Interviewer: The target is isoprenyl transferase from Candidatus Uhrbacteria: MKHLAIILDGNRRWARDHRLPSLEGHRRGYENLKTIGLAALERGVEYLSVFAFSTENWKRSQEEVGFLMELFLGALTRELDFFVEHDVRLRVVGRREGLSDKIVDAIDAAQAKTAGGKRGQINVCINYGGRAEIVDAMKKLATAGRDSDDIDETLVAASMWTVGIPEPDMIVRTGGERRLSGFLTWSGVYSELKFVDKYWPDFSVEDLEECLYDFEHRQRRFGE

The starting minibinder is: QSSSEMSKILSAMLKIQISIVKALIEEAKEQGNDDMVEYLEEMLEVLEELLEGAEDGDDFEEAFEHIKIHAEYIRYAIRRLAQ

In silico complex, binder last:
């Protein structure tokens, strides 16, 4: 498994089930990302991508959106040393428009400070949408004045937000829903899909190992 | 006794949090902040469930931990409404 992608769903339902404030579910989900992220990289995963905030999530309440933005900012600033100490590269994938200048500056600084990490890379998808990614790539190509005869899958891939990241081998979604919600629409077209009923805060290292094992069995069984 | 006194203390703390959240709901309604009203009403439901459990003598360590966590989010709501 070179690239594992995860849709982190179920945080608020987890909190409600534990009689906690719904926004605490997001904080616990962030703590679990740190645990599972390191566990994945330790098990030979080179790239871990996580769907943290979609272009559709701006429709959520101002309280939830505001809380999530402060959580992202804290992760990229106050908690950045955690990733530095564990030799992890961070990359934030998504649209910059709509994010505060403070968050954009934190993204740039965090990416620069962690660029030398050797354990592997965590891609945090913030303000990400698969259709939005494709539209932005099309605008980039149109602005560059590319001849239609020069446009192919290689050029399109080079224009995507995910440029330089290999395609995901597997996309996992927690929380019981069985859809991708626009996650990695271009790059994930051939990915293995796995849907897990557990809420993200309950997703364990054992669950991660099961995903890795299942991927290896699919490859052998369907070796084509 | 000690166990009965602890149940009364935890219940009193939860009643205080419930009173604060009810006041914040009224403030949010006054501001026309429908999102905050919905958020606080959800929290109120959870706090009332916790109070019922504390009065029934549920795990005191767990109840105290819930009180601490809810206090953080009550403060968050206060900050948002003060804007």
């Amino acid at each position: 498994m070179k690239h594992l992608a995860i849709i982190l769903d179920g945080n608020r339902r987890w909190a409600r089930d534990h009689r906690l404030p719904s926004l605490e579910g997001h904080r616990r989900g962030y703590e679990n990302l740190k645990t599972i992220g390191l566990a994945a990289l330790e098990r030979g995963v080179e790239y871990l991508s996580v769907f943290a905030f979609s272009t559709e999530n701006w429709k959520r309440s101002q309280e939830e959106v505001g809380f999530l933005m402060e959580l992202f900012l804290g992760a990229l600033t106050r908690e950045l040393d955690f990733f530095v100490e564990h030799d992890v590269r961070l990359r934030v994938v998504g649209r910059r428009e709509g994010l505060s200048d403070k968050i954009v500056d934190a993204i740039d600084a965090a990416q620069a400070k962690t660029a030398g990490g050797k354990r592997g890379q965590i891609n945090v998808c913030i303000n990400y949408g698969g259709r939005a990614e494709i539209v932005d790539a099309m605008k980039k190509l149109a602005t560059a004045g590319r001849d239609s005869d020069d446009i192919d899958e290689t050029l399109v891939a080079a224009s995507m937000w995910t440029v330089g990241i290999p395609e995901p081998d597997m996309i996992v979604r927690t929380g019981g829903e069985r859809r991708l919600s626009g996650f990695l629409t271009w790059s994930g077209v051939y990915s293995e899909l796995k849907f897990v009923d557990k809420y993200w805060p309950d997703f364990s290292v054992e669950d991660l190992e099961e995903c890795l094992y299942d991927f290896e069995h699919r490859q052998r069984r369907f070796g084509e | 006794q000690s166990s009965s006194e602890m149940s009364k203390i935890l219940s009193a703390m939860l009643k205080i949090q419930i009173s604060i959240v009810k006041a914040l709901i009224e403030e949010a309604k006054e501001q026309g902040n429908d999102d905050m009203v919905e958020y606080l009403e959800e929290m109120l439901e959870v706090l009332e469930e916790l109070l019922e459990g504390a009065e029934d003598g549920d795990d005191f360590e767990e109840a105290f931990e819930h009180i601490k966590i809810h206090a953080e989010y009550i403060r968050y709501a206060i900050r948002r409404l003060a804007q």

Designer: All structures and outcomes here are computed from predicted interfaces, not measured.

Interviewer: What do E42R and V46I do in the binder's second helix?

Designer: They make a poorer predicted binder, so the starting design remains the current lead. E42 grazes the target's S22, whereas arginine finds no steady partner. V46 rests against the target's R16 and R19, and isoleucine keeps only R19. Adding positive charge near these arginines may also be unhelpful.

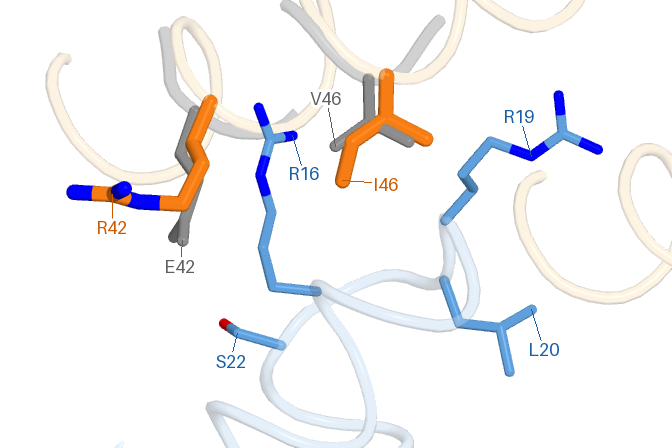
V46I and E42R near the target's R16, R19, L20 and S22, with old side chains gray, new ones orange and target residues blue. Throughout, dashed lines are the polar contacts of just the one model drawn; the discussion ignores those that don't recur across predictions.

Interviewer: And V46I with H70N, in the third helix?

Designer: The modelled interaction gets weaker. I46 again misses the target's R16. The binder's H70 lies against L20 and P21 in a target loop, while the smaller asparagine only brushes P21. Binder H66 gains a hydrogen bond to the target's R19 backbone, apparently too little to compensate.

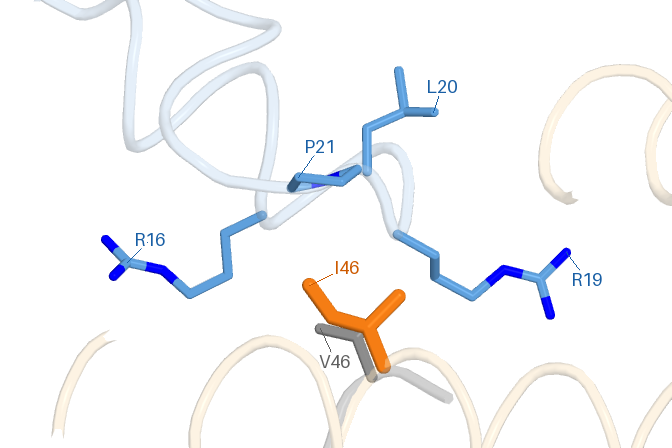
V46I beside the target's R16, R19, L20 and P21.

Interviewer: What about E42M and E45S in the second helix?

Designer: That pair is predicted to diminish binding. The glutamates lightly touch the target's S22 and R16, respectively, and neither replacement holds a steady contact. Losing negative charge beside an arginine-rich surface could matter more than such faint contacts suggest.

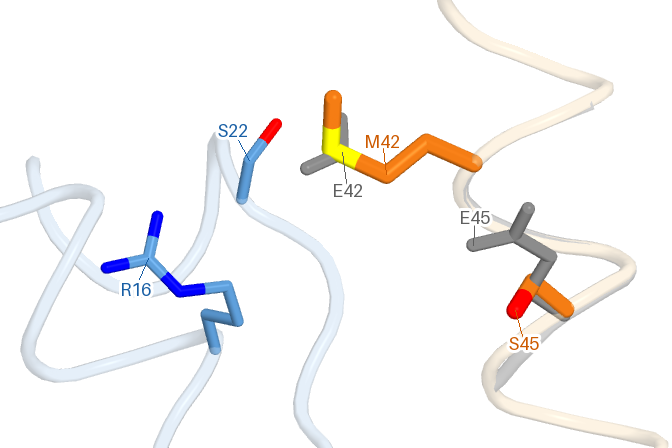
E42M and E45S with the target's R16 and S22.

Interviewer: Suppose V46I comes with Y39F, on the same helix?

Designer: The score is essentially unchanged, and the current lead stays. Phenylalanine meets the target's L23 as tyrosine does, suggesting the hydroxyl is dispensable. This time I46 keeps both target arginines. Binder Y76 also gains a hydrogen bond to the target's E63, and binder D35 no longer sits close to that like charge.

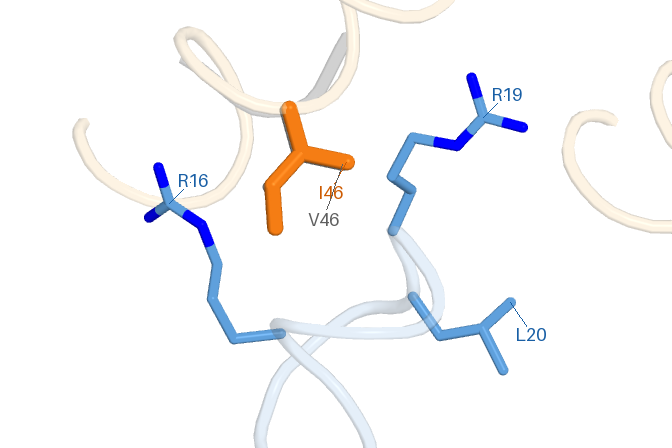
V46I with the target's R16, R19 and L20.

Interviewer: How do E49D in the second helix and Y73F in the third fare?

Designer: They are predicted to be very damaging. The shorter aspartate loses E49's salt bridge to the target's R16 and just grazes R19. Phenylalanine still covers the target's P21, L23, E24 and F67 but cannot hydrogen-bond to E24. Binder Y76 also leaves the target's L23, while binder E72 gains a salt bridge to R27. Either lost polar bond could be costly.

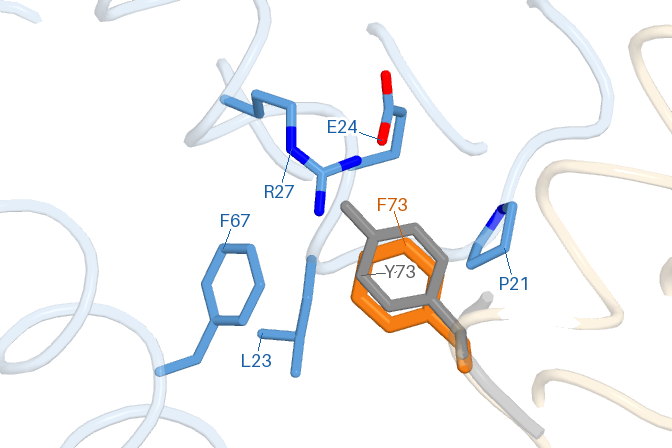
Y73F among the target's P21, L23, E24, R27 and F67.

Interviewer: What happens with E62A and Y73E, both in the third helix?

Designer: The variant is far inferior by the score, and the prediction cannot place it reliably. Alanine cannot form E62's salt bridge with the target's R19. Glutamate at 73 removes a ring from a largely hydrophobic patch and would plausibly repel the target's E24.

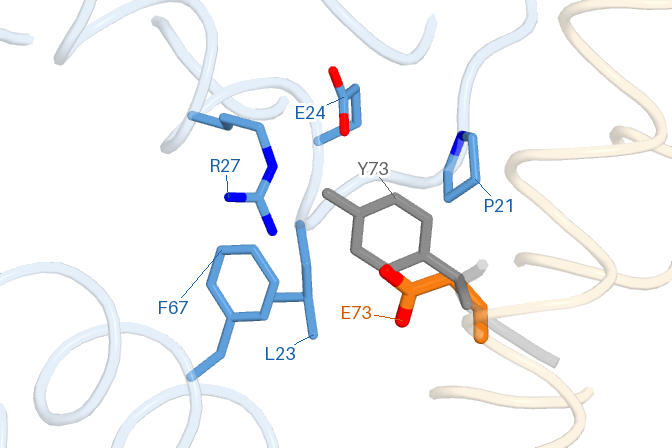
Y73E with the target's P21, L23, E24, R27 and F67.

Interviewer: And S7K, in the first helix, together with H70N?

Designer: This is a poorer predicted binder. Neither serine nor lysine at 7 has a steady hold on the target, while N70 again gives up the target's L20 and nearly loses P21. That points toward H70N, though an indirect effect of the lysine remains possible.

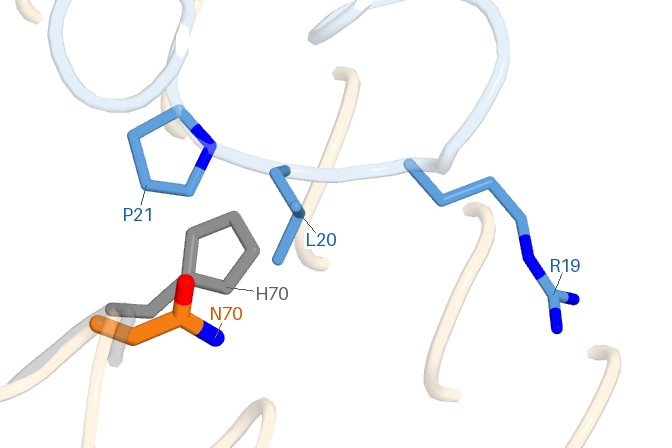
H70N next to the target's R19, L20 and P21.

Interviewer: What comes of E49L with the third-helix substitution I69Y?

Designer: Predicted binding drops sharply, and no dependable arrangement of the complex emerges. Leucine cannot replace E49's salt bridge to the target's R16. Binder I69 fits against the target's L20, P21 and E24, where tyrosine may be too bulky.

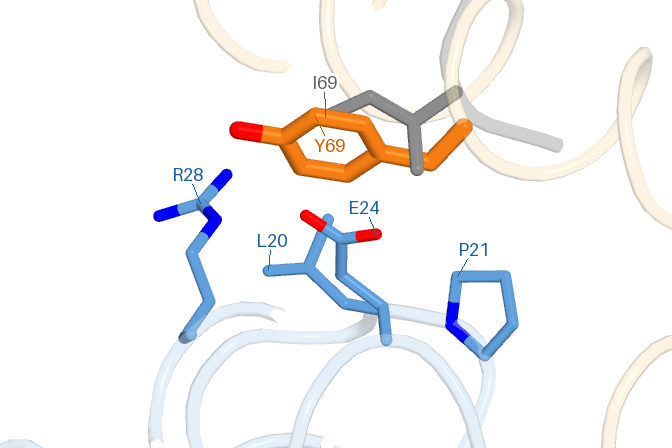
I69Y, with the variant laid onto the earlier design's pose, near the target's L20, P21, E24 and R28.

Interviewer: How about Y39H and L50V in the second helix?

Designer: The modelled interaction gets much weaker, and the binder's position becomes uncertain. In the current lead, Y39 leans on the target's L23 and L50 on its R19. Histidine is more polar and valine shorter, so both could provide less nonpolar contact.

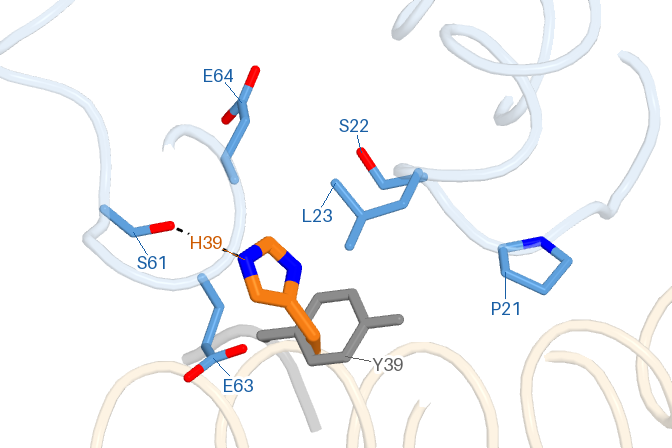
Y39H with the target's P21, S22, L23, S61, E63 and E64.

Interviewer: What do H66Q and Y73W do in the third helix?

Designer: They are predicted to boost binding greatly, and this variant becomes the current lead. Q66 keeps histidine's hydrogen bond to the target's H18 backbone and its contact with L20, but releases R19. W73 retains the target's P21, L23, E24 and F67, and its ring NH can supply the hydrogen bond to E24. The broader ring may fill this patch better, though the credit is the pair's.

Nearby, binder M43 reaches the target's P21, and binder D58 takes over from E62 in bridging to R19. Binder I69 and Y76 lose the target's P21 and L23, respectively.

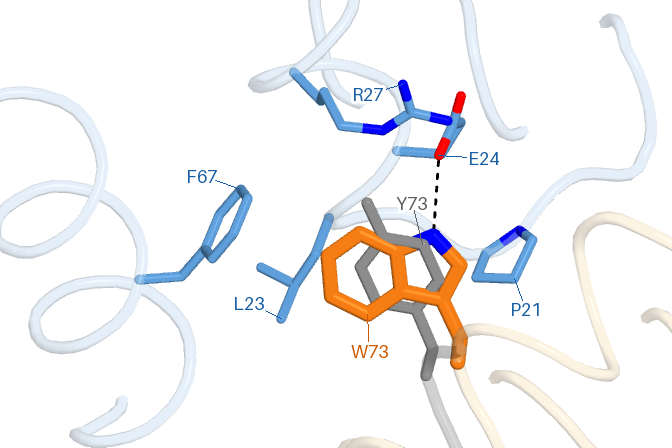
Y73W among the target's P21, L23, E24, R27 and F67.

Interviewer: Building on that, what about V46I and E49K?

Designer: The result is a far poorer predicted binder. In the current lead, E49 forms salt bridges with the target's R16 and R19. Lysine reverses the charge and merely skims R19, and I46 loses R16. The reversal is the likelier cause, since an earlier V46I variant is tolerated.

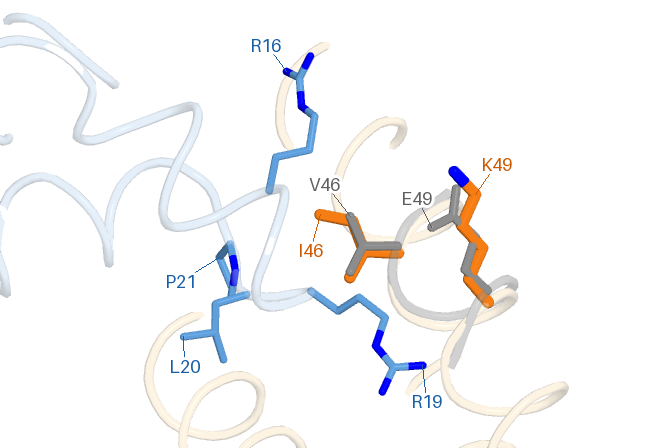
V46I and E49K with the target's R16, R19, L20 and P21.

Interviewer: And D35N with V46S, both in the second helix?

Designer: Together they are predicted to diminish binding severely. D35 touches the target's S61 and Q62 and hydrogen-bonds to the Q62 backbone, but asparagine keeps only S61. The small, polar S46 holds the target's R19 and loses R16. Both sites appear to loosen.

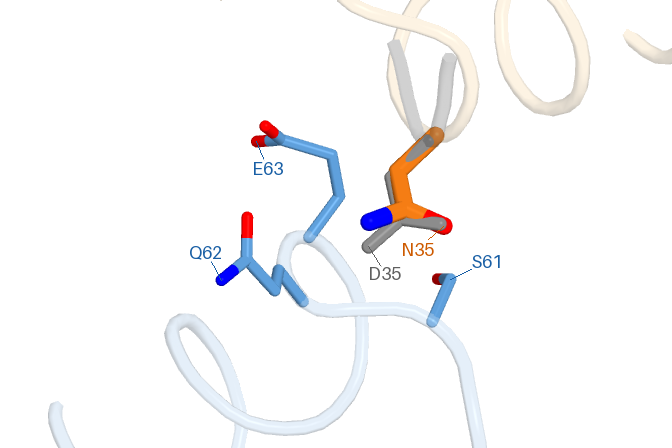
D35N beside the target's S61, Q62 and E63.

Interviewer: What if H70N is paired with L50I?

Designer: By the score, that is greatly inferior. I50 still meets the target's R19, while N70 keeps P21 and loses L20, which binder V46 now touches. Histidine's ring probably covers this loop better, although these modest contact changes don't fully explain so large a drop.

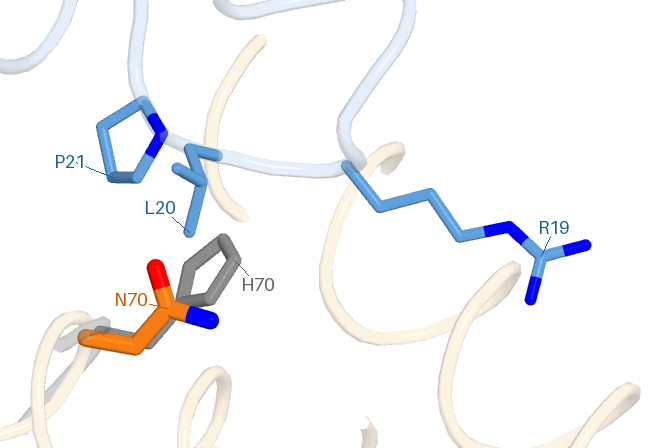
H70N with the target's R19, L20 and P21.

Interviewer: How do D35Q and E42K turn out?

Designer: They are predicted to be highly damaging. Q35 preserves the aspartate's contacts with the target's S61 and Q62, including the backbone hydrogen bond. E42, however, forms a salt bridge with the target's R12 and a hydrogen bond with S22 in the current lead. Lysine loses both and puts a positive charge near R12, so repulsion is a reasonable explanation.

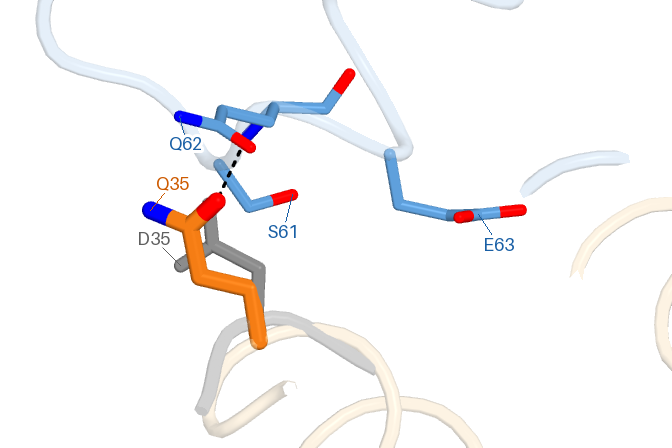
D35Q beside the target's S61, Q62 and E63.

Interviewer: What about M43V and V46I in the second helix?

Designer: The pair is predicted to be advantageous and is carried into the current lead. V43 has only a faint touch on the target's P21 compared with methionine, and I46 retains R16 and R19. Meanwhile binder Y39 reaches the target's P21, H70 hydrogen-bonds to its R19 backbone, and Y76 regains its L23. The smaller residue at 43 may let neighbors settle closer, but neither substitution is tested alone.

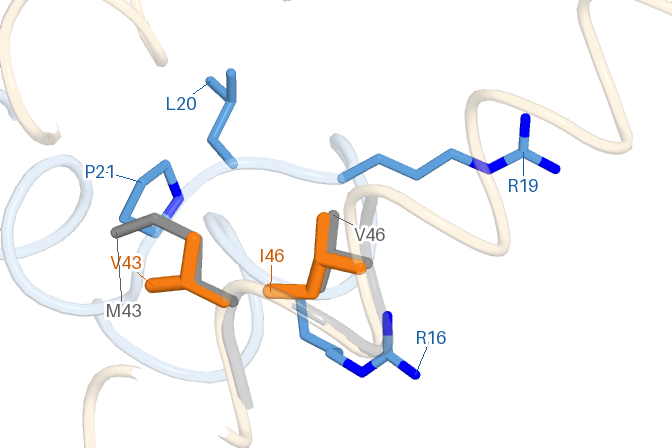
M43V and V46I with the target's R16, R19, L20 and P21.

Interviewer: And I69R with W73T in the third helix?

Designer: The modelled interaction becomes far weaker, with no trustworthy placement of the binder. In the current lead, I69 contacts the target's L20 and E24, and W73 spans P21, L23, E24, R27 and F67. Threonine is probably too small to cover that surface, and arginine brings charge to a partly hydrophobic site.

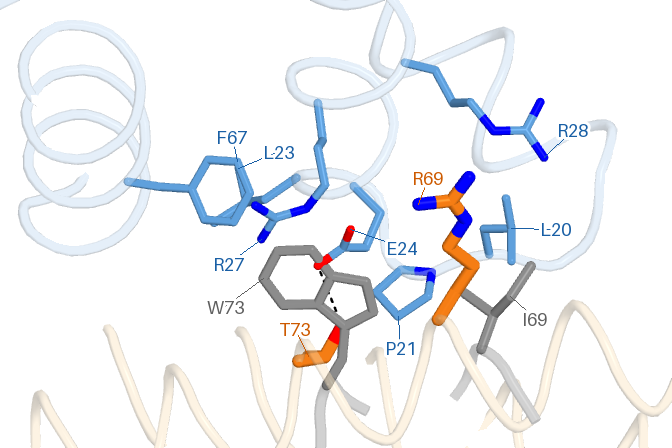
I69R and W73T with the target's L20, P21, L23, E24, R27, R28 and F67.

Interviewer: Which design comes out best overall?

Designer: The one carrying M43V, V46I, H66Q and Y73W, a far better predicted binder than the start, with a confidently modelled interface: QSSSEMSKILSAMLKIQISIVKALIEEAKEQGNDDMVEYLEEVLEILEELLEGAEDGDDFEEAFEQIKIHAEWIRYAIRRLAQ

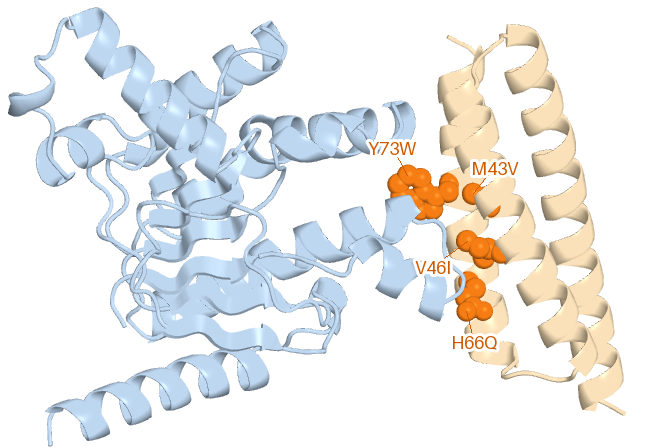
The whole final complex, with the target pale blue, the binder pale orange and side chains that differ from the start as orange spheres.

Interviewer: So what does this target want from a binder?

Designer: The predictions favor second and third helices that cover the target's R19, L20, P21 and L23, with complementary charges around them. At binder position 73 they favor a large aromatic that can donate a hydrogen bond to the target's E24, with tryptophan in the best design. Aromatics at 39 and 76 meet the target's L23, and aliphatic residues at 46, 50 and 69 supply further packing, with valine at 43 accompanying isoleucine at 46.

Binder Q66, H70 and D35 hydrogen-bond to the target's backbone. Glutamates at 45 and 49 pair with the target's R16, while binder E72 and R80 pair with R27 and E63.

The predictions disfavor variants with positive charge at 42 or 49, a shortened or uncharged residue at 49, asparagine at 70, tyrosine or arginine at 69, or no ring at 73. Because the substitutions all come in pairs, these individual preferences remain inferences.